The binder covers a surface of the target built mostly from β-strands, with adjoining loops and a short helical stretch. The target is an integron-associated effector binding protein domain-containing protein from Fulvivirgaceae, possibly just one domain of it. The binder is a 91-residue minibinder that meets it with helices 1 and 3.

Target sequence: MEKITVQTPIQLVAKQVKTFPAGIGETFDHLANVLPHSMSRAYYGISWMEGEDIIYYAAAQQQHSEEIDQFALEPWTIESGDYLSITVLNWRSKTDSIKDVFHDLMQDKRIDDTKPCVEWYVSDYKMLCMIKLRDQ

Starting binder: MSQREIKDIAMKALDDIFEILEEAKDSGEYEGVEEKVDKIAEKLFEKIKNEDAKDLVDFVVLTLSLLQQILPEEFSEILENAINKIKKVYQ

The structures and outcomes described here come from a structural model, so they are plausible predictions that no experiment has verified. Each design is made from, and compared with, the current lead, which at first is the starting binder. All edits are to the binder.

## Tyrosine at 62

What does L62Y do in helix 3? Predicted binding is much weaker. The binder's Leu62 rests against the target's Arg41, Ala42 and Gln61, but with tyrosine the model finds no reliable placement for the binder. The rigid ring and its hydroxyl may not fit the space that leucine fills.

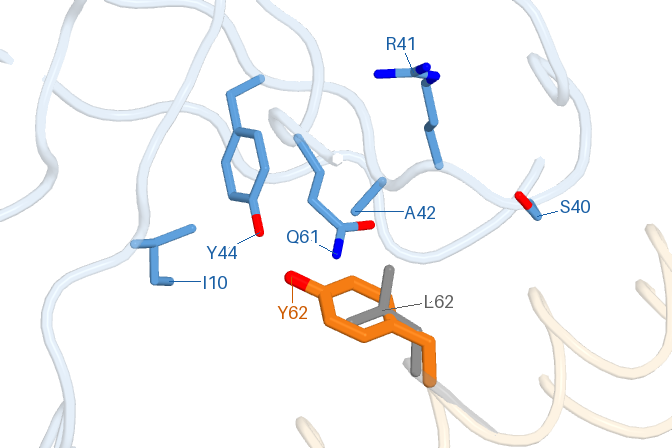
L62Y near the target's Arg41, Ala42 and Gln61, with the old side chain gray, the new one orange and target residues blue. In every panel, a dashed line is a polar contact in that particular model; the text follows the consensus of the predictions, so the two can differ.

## Serine at 15, phenylalanine at 62

How does D15S+L62F fare? It underperforms badly in silico, and its binding mode is uncertain. Asp15, in binder helix 1, hydrogen-bonds to the target's Ser123, lies against Tyr125 and bonds to Lys126 through its own backbone. Serine shortens that reach, while phenylalanine puts another ring at 62. Either edit could be responsible.

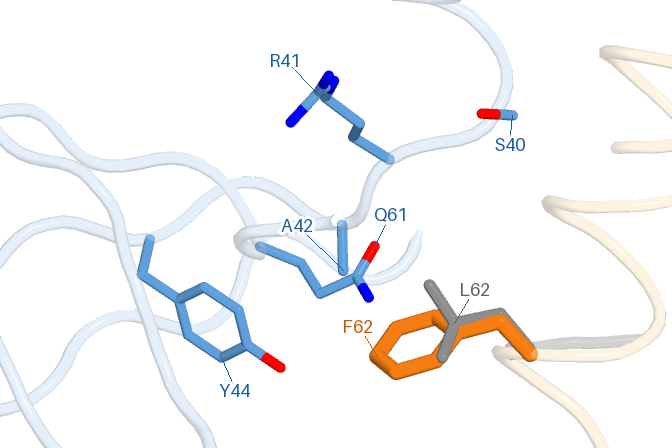
L62F laid onto the current lead's pose, beside the target's Arg41, Ala42 and Gln61.

## Leucine at 7, methionine at 62

What comes of K7L+L62M? Computed binding goes down sharply, leaving no dependable pose. Lys7, in binder helix 1, only grazes the target's Asp124, though leucine removes a positive charge near that acid. Methionine keeps position 62 hydrophobic but lacks leucine's branched shape. The two effects cannot be separated.

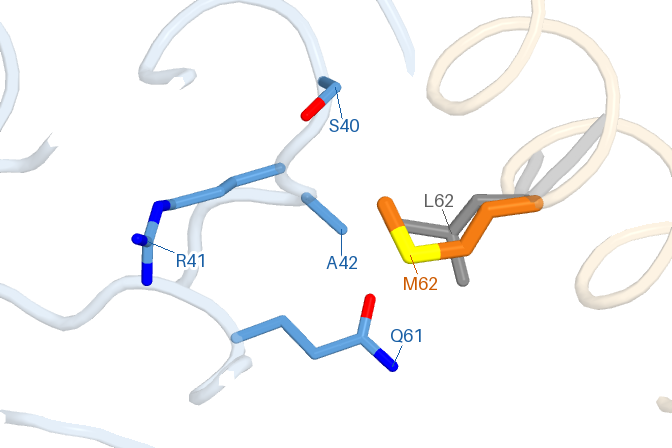
L62M beside the target's Ser40, Arg41, Ala42 and Gln61.

## Leucine at 18, tyrosine at 55

And F18L+D55Y? This pair is far inferior by the score, and the model cannot settle on a complex. Phe18, in binder helix 1, spreads over the target's Val122, Lys126 and Leu128, an area leucine may cover less fully. Asp55, in helix 3, hydrogen-bonds to the target's His37 and touches Ser40, so tyrosine replaces a compact polar partner with a bulky ring.

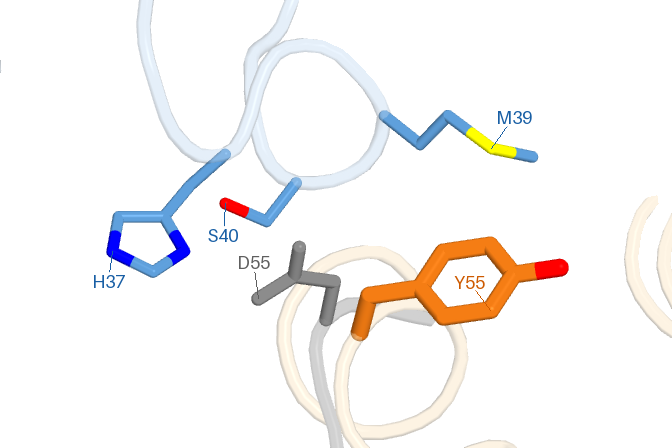
D55Y near the target's His37, Met39 and Ser40.

## Glutamine at 63

What happens with T63Q in helix 3? It is predicted to diminish binding greatly. The binder's Thr63 just brushes the target's Val122. Glutamine packs against Trp120 and Val122, and hydrogen-bonds to Trp120 and the backbone of Tyr121 and Val122. The binder's Ile70 also reaches Trp120. These gains do not explain the decline, so added contacts alone are a poor guide.

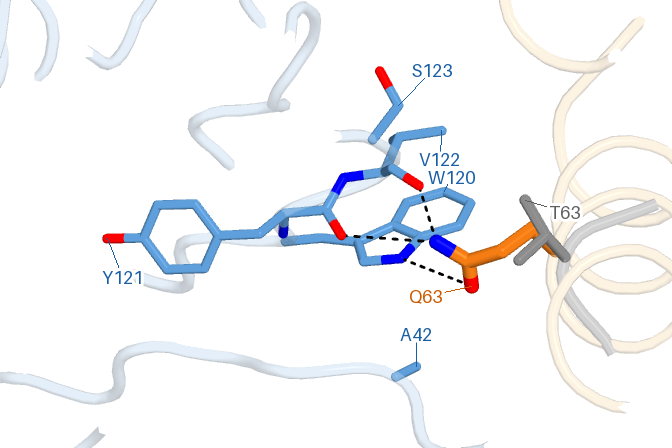
T63Q beside the target's Trp120, Tyr121 and Val122.

## Arginine at 11, methionine at 59

How does M11R+F59M compare? Predicted binding is far weaker, with no trustworthy arrangement of the chains. In the current lead, Met11 of helix 1 leans on the target's Ser123, and Phe59 of helix 3 covers the target's Ser40 and Arg41. A new positive charge and the loss of a flat aromatic face are both possible causes.

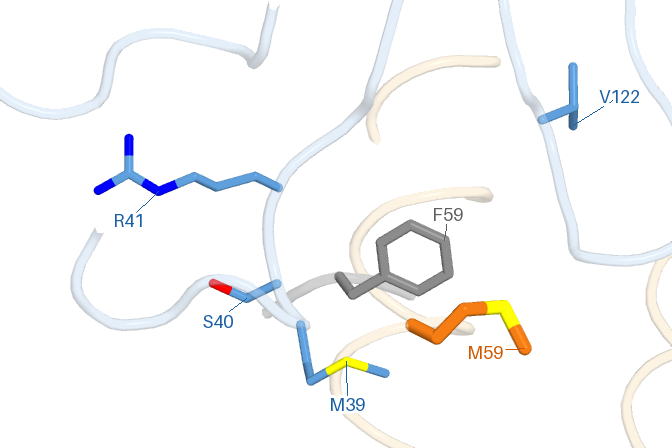
F59M near the target's Met39, Ser40 and Arg41.

## Methionine at 66

What is the effect of L66M in helix 3? Computed binding goes down steeply. The binder's Leu66 sits against the target's Trp120, and with methionine the pose becomes uncertain. Both side chains are hydrophobic and similar in size, which suggests that leucine's branched, less flexible shape matters here.

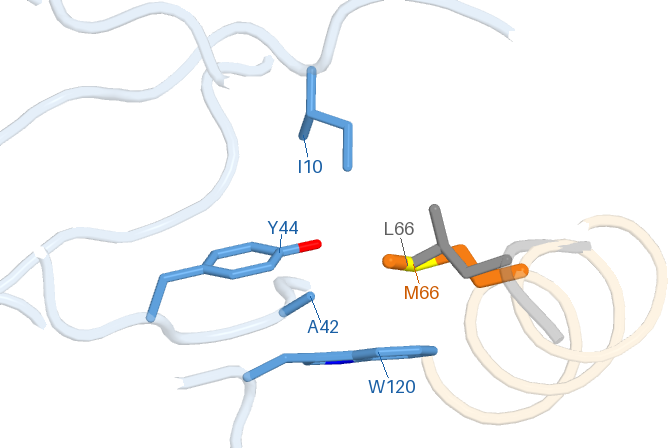
L66M among the target's Ile10, Ala42, Tyr44 and Trp120.

## Phenylalanine at 15, glycine at 55

Where does D15F+D55G land? It underperforms by a wide margin in silico and yields no convincing complex. The binder loses the side chains that hydrogen-bond to the target's Ser123 and His37, and glycine may also loosen helix 3. Neither edit is tested alone, so the cause stays open.

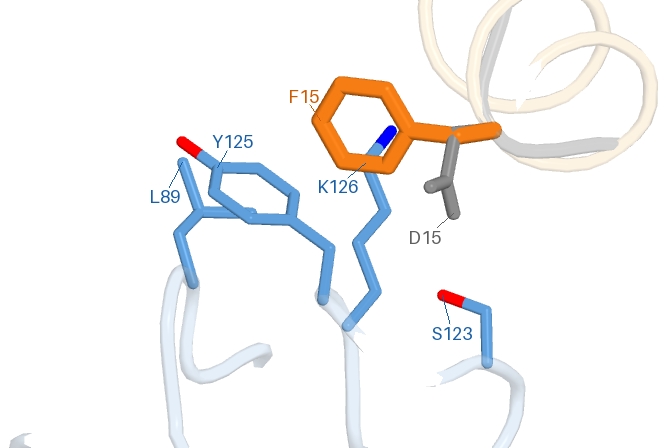
D15F laid onto the current lead's pose, near the target's Ser123, Tyr125 and Lys126.

## Methionine at 66, tyrosine at 67

What about L66M+L67Y? The design is greatly inferior by the score, with its placement unresolved. Both original leucines in helix 3 contact the target's Trp120. Since L66M alone already causes a large drop, this shows only that tyrosine at 67 does not rescue it.

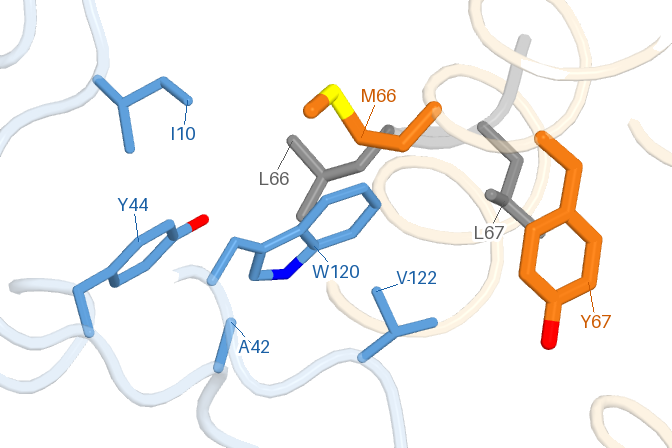
L66M+L67Y near the target's Tyr44, Trp120 and Val122.

## Tyrosines at 25 and 58

How does the model respond to K25Y+D58Y? The pair is predicted to diminish binding severely, and no firm pose emerges. Lys25, in binder helix 1, forms a salt bridge with the target's Glu2, which neutral tyrosine cannot do. Asp58, in helix 3, hardly meets the target's Ser40. The lost charge pair is a plausible cause, but so is the added bulk at 58.

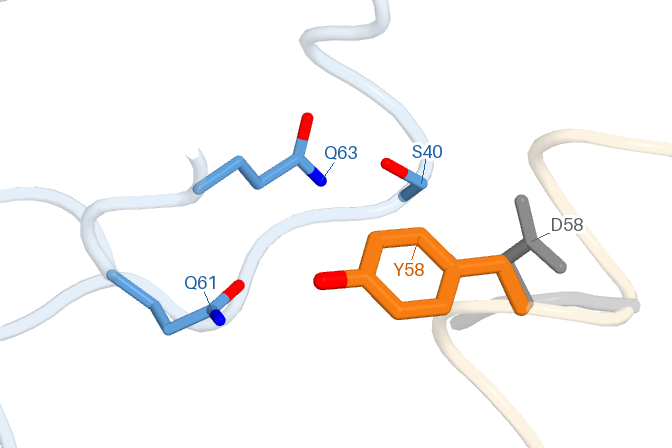
D58Y laid onto the current lead's pose, near the target's Ser40, Gln61 and Gln63.

## Glutamates at 11 and 69

What does M11E+Q69E bring? Predicted binding is stronger, and this design becomes the current lead. Like methionine, the binder's Glu11 lies against the target's Ser123, and it adds a hydrogen bond to the backbone of Asp124, despite that residue's like charge.

In binder helix 3, Gln69 packs against the target's Gln7 and hydrogen-bonds to the backbone of Gln7 and Thr8. Glu69 gives up those side-chain contacts with Gln7 but keeps a bond to it from its own backbone, and engages both the backbone and side chain of Thr8. The binder's Phe59 loses touch with Arg41. The new hydrogen bonds may explain the gain, though neither edit can take sole credit.

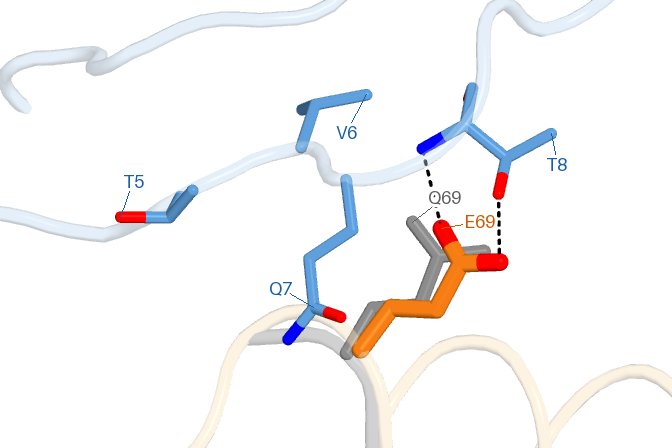
Q69E beside the target's Val6, Gln7 and Thr8.

## Alanine at 62

What does L62A do to the current lead? Computed binding goes down heavily, and the model no longer places the binder with confidence. Alanine is probably too short to fill the space by the target's Arg41, Ala42 and Gln61. Together with the larger replacements, this suggests a site that selects for both size and shape.

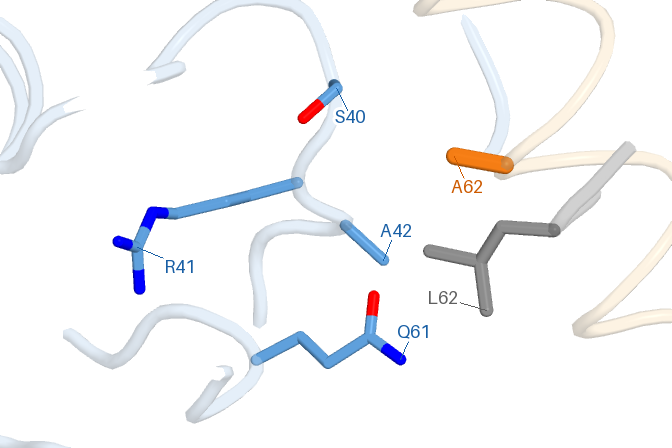
L62A near the target's Arg41, Ala42 and Gln61.

## Glutamine at 11, lysine at 69

How does E11Q+E69K perform? It strongly underperforms in silico. The binder's Gln11 retains the contact with the target's Ser123 and the bond to Asp124's backbone. Lys69 keeps only a main-chain link to the target's Gln7, losing the bonds to Thr8. Elsewhere, the binder's Ile70 reaches Trp120 and Asp55 leaves Ser40. The contacts point toward lysine as the cause, although the edits are not separated.

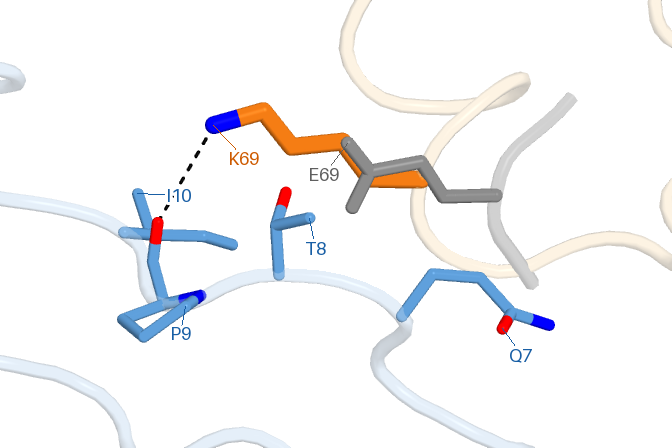
E69K beside the target's Gln7, Thr8 and Pro9.

## Asparagine at 69

What follows from E69N? It is predicted to boost binding, and it joins Glu11 in the current lead. Asn69 gives up glutamate's bond to the side chain of the target's Thr8, but packs against that residue, hydrogen-bonds to the backbone of Gln7 and Thr8, and pairs main chain to main chain with Gln7.

The binder's Gln68 now bonds to Gln7 through its backbone, and Ile70 gains the target's Val6 and Trp120, while Asp55 loses Ser40. The shorter amide may let this end of helix 3 sit closer to the loop.

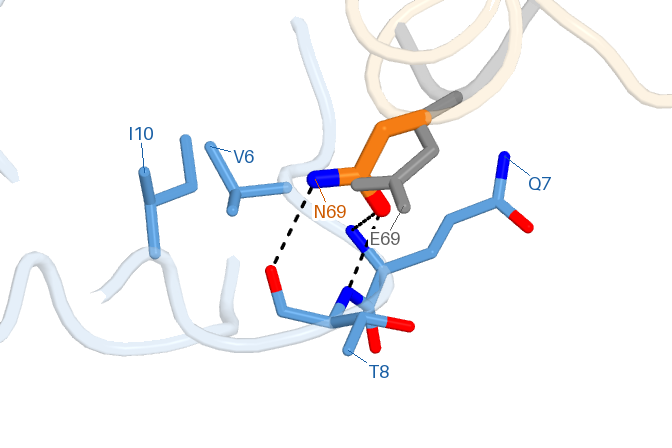
E69N beside the target's Val6, Gln7 and Thr8.

## Glutamine at 63 with Glu11 and Asn69

What does T63Q do in this setting? Predicted binding is weaker. The binder's Thr63 has no lasting contact here, whereas glutamine hydrogen-bonds to the backbone of the target's Val122. Meanwhile, the binder's Asp55 loses its hydrogen bond to His37. Given the decline in both settings, the longer side chain may disturb how helix 3 sits.

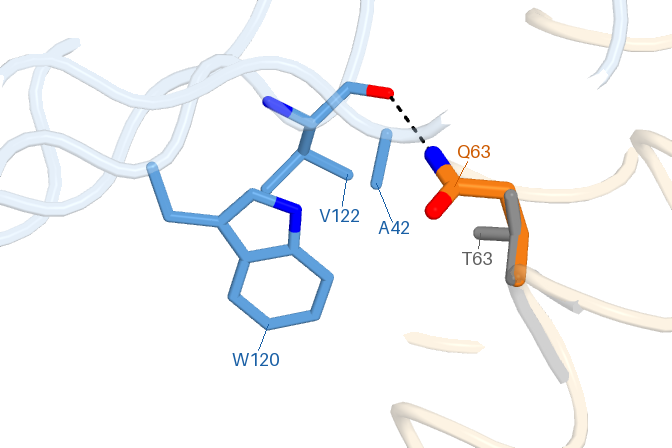
T63Q near the target's Ala42, Trp120 and Val122.

## Glutamate at 55

And what of D55E? Computed binding is essentially unchanged, so the current lead keeps Asp55. Glutamate loses the hydrogen bond to the target's His37 but still packs there, also touches Met39 and Ser40, and bonds to the backbone of Ser38, Met39 and Ser40. The gains and the loss appear to balance.

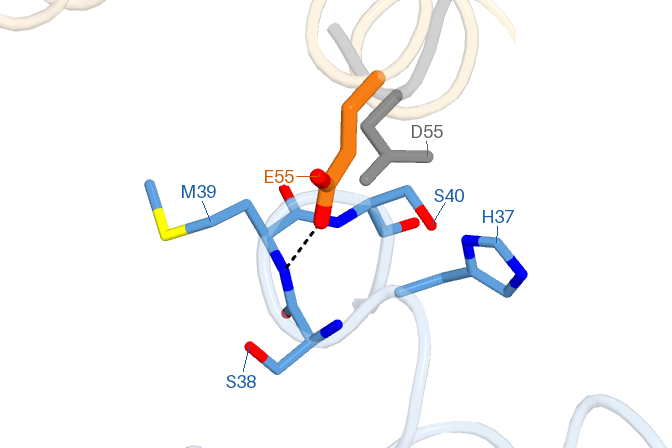
D55E beside the target's His37, Ser38, Met39 and Ser40.

## What this target wants

The best design overall carries M11E+Q69N relative to the start. It is far superior to the starting binder by the score, and its interface is modelled with confidence.

Final binder: MSQREIKDIAEKALDDIFEILEEAKDSGEYEGVEEKVDKIAEKLFEKIKNEDAKDLVDFVVLTLSLLQNILPEEFSEILENAINKIKKVYQ

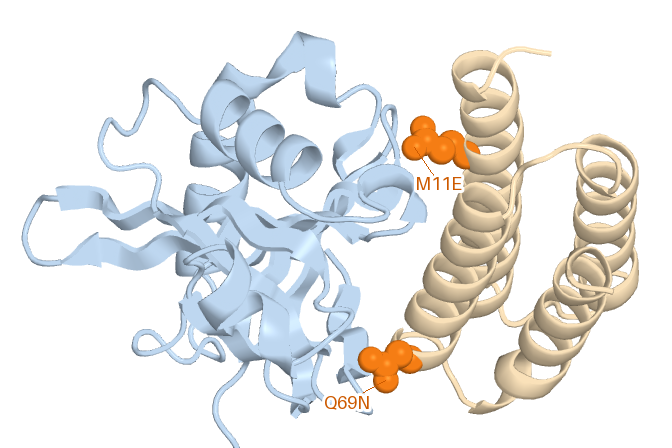
The final complex, with the target pale blue, the binder pale orange and the side chains that differ from the start as orange spheres.

In helix 3, the predictions favor leucine at 62, against the target's Arg41, Ala42 and Gln61, and at 66, against Trp120. The binder's Leu67 and Ile70 extend the hydrophobic cover over Trp120. At 69 they favor a short amide that hydrogen-bonds to the backbone of the target's Gln7 and Thr8. Either acid serves at 55, near the target's His37.

In helix 1, the favored design has Glu11 bonding to the backbone of the target's Asp124, Asp15 bonding to Ser123, and Phe18 covering Val122, Lys126 and Leu128. The binder's Glu22 and Lys25 form salt bridges with the target's Lys126 and Glu2. Evidence for positions 11, 15, 18 and 25, like that for Phe59 and Leu67, comes only from paired edits, and positions 22 and 70 are untested.

The predictions weigh against tyrosine or alanine at 62, methionine at 66 and glutamine at 63, and less certainly against lysine at 69. Overall, they favor keeping the fitted leucines and tuning the polar side chains that meet the backbone of the target's loops.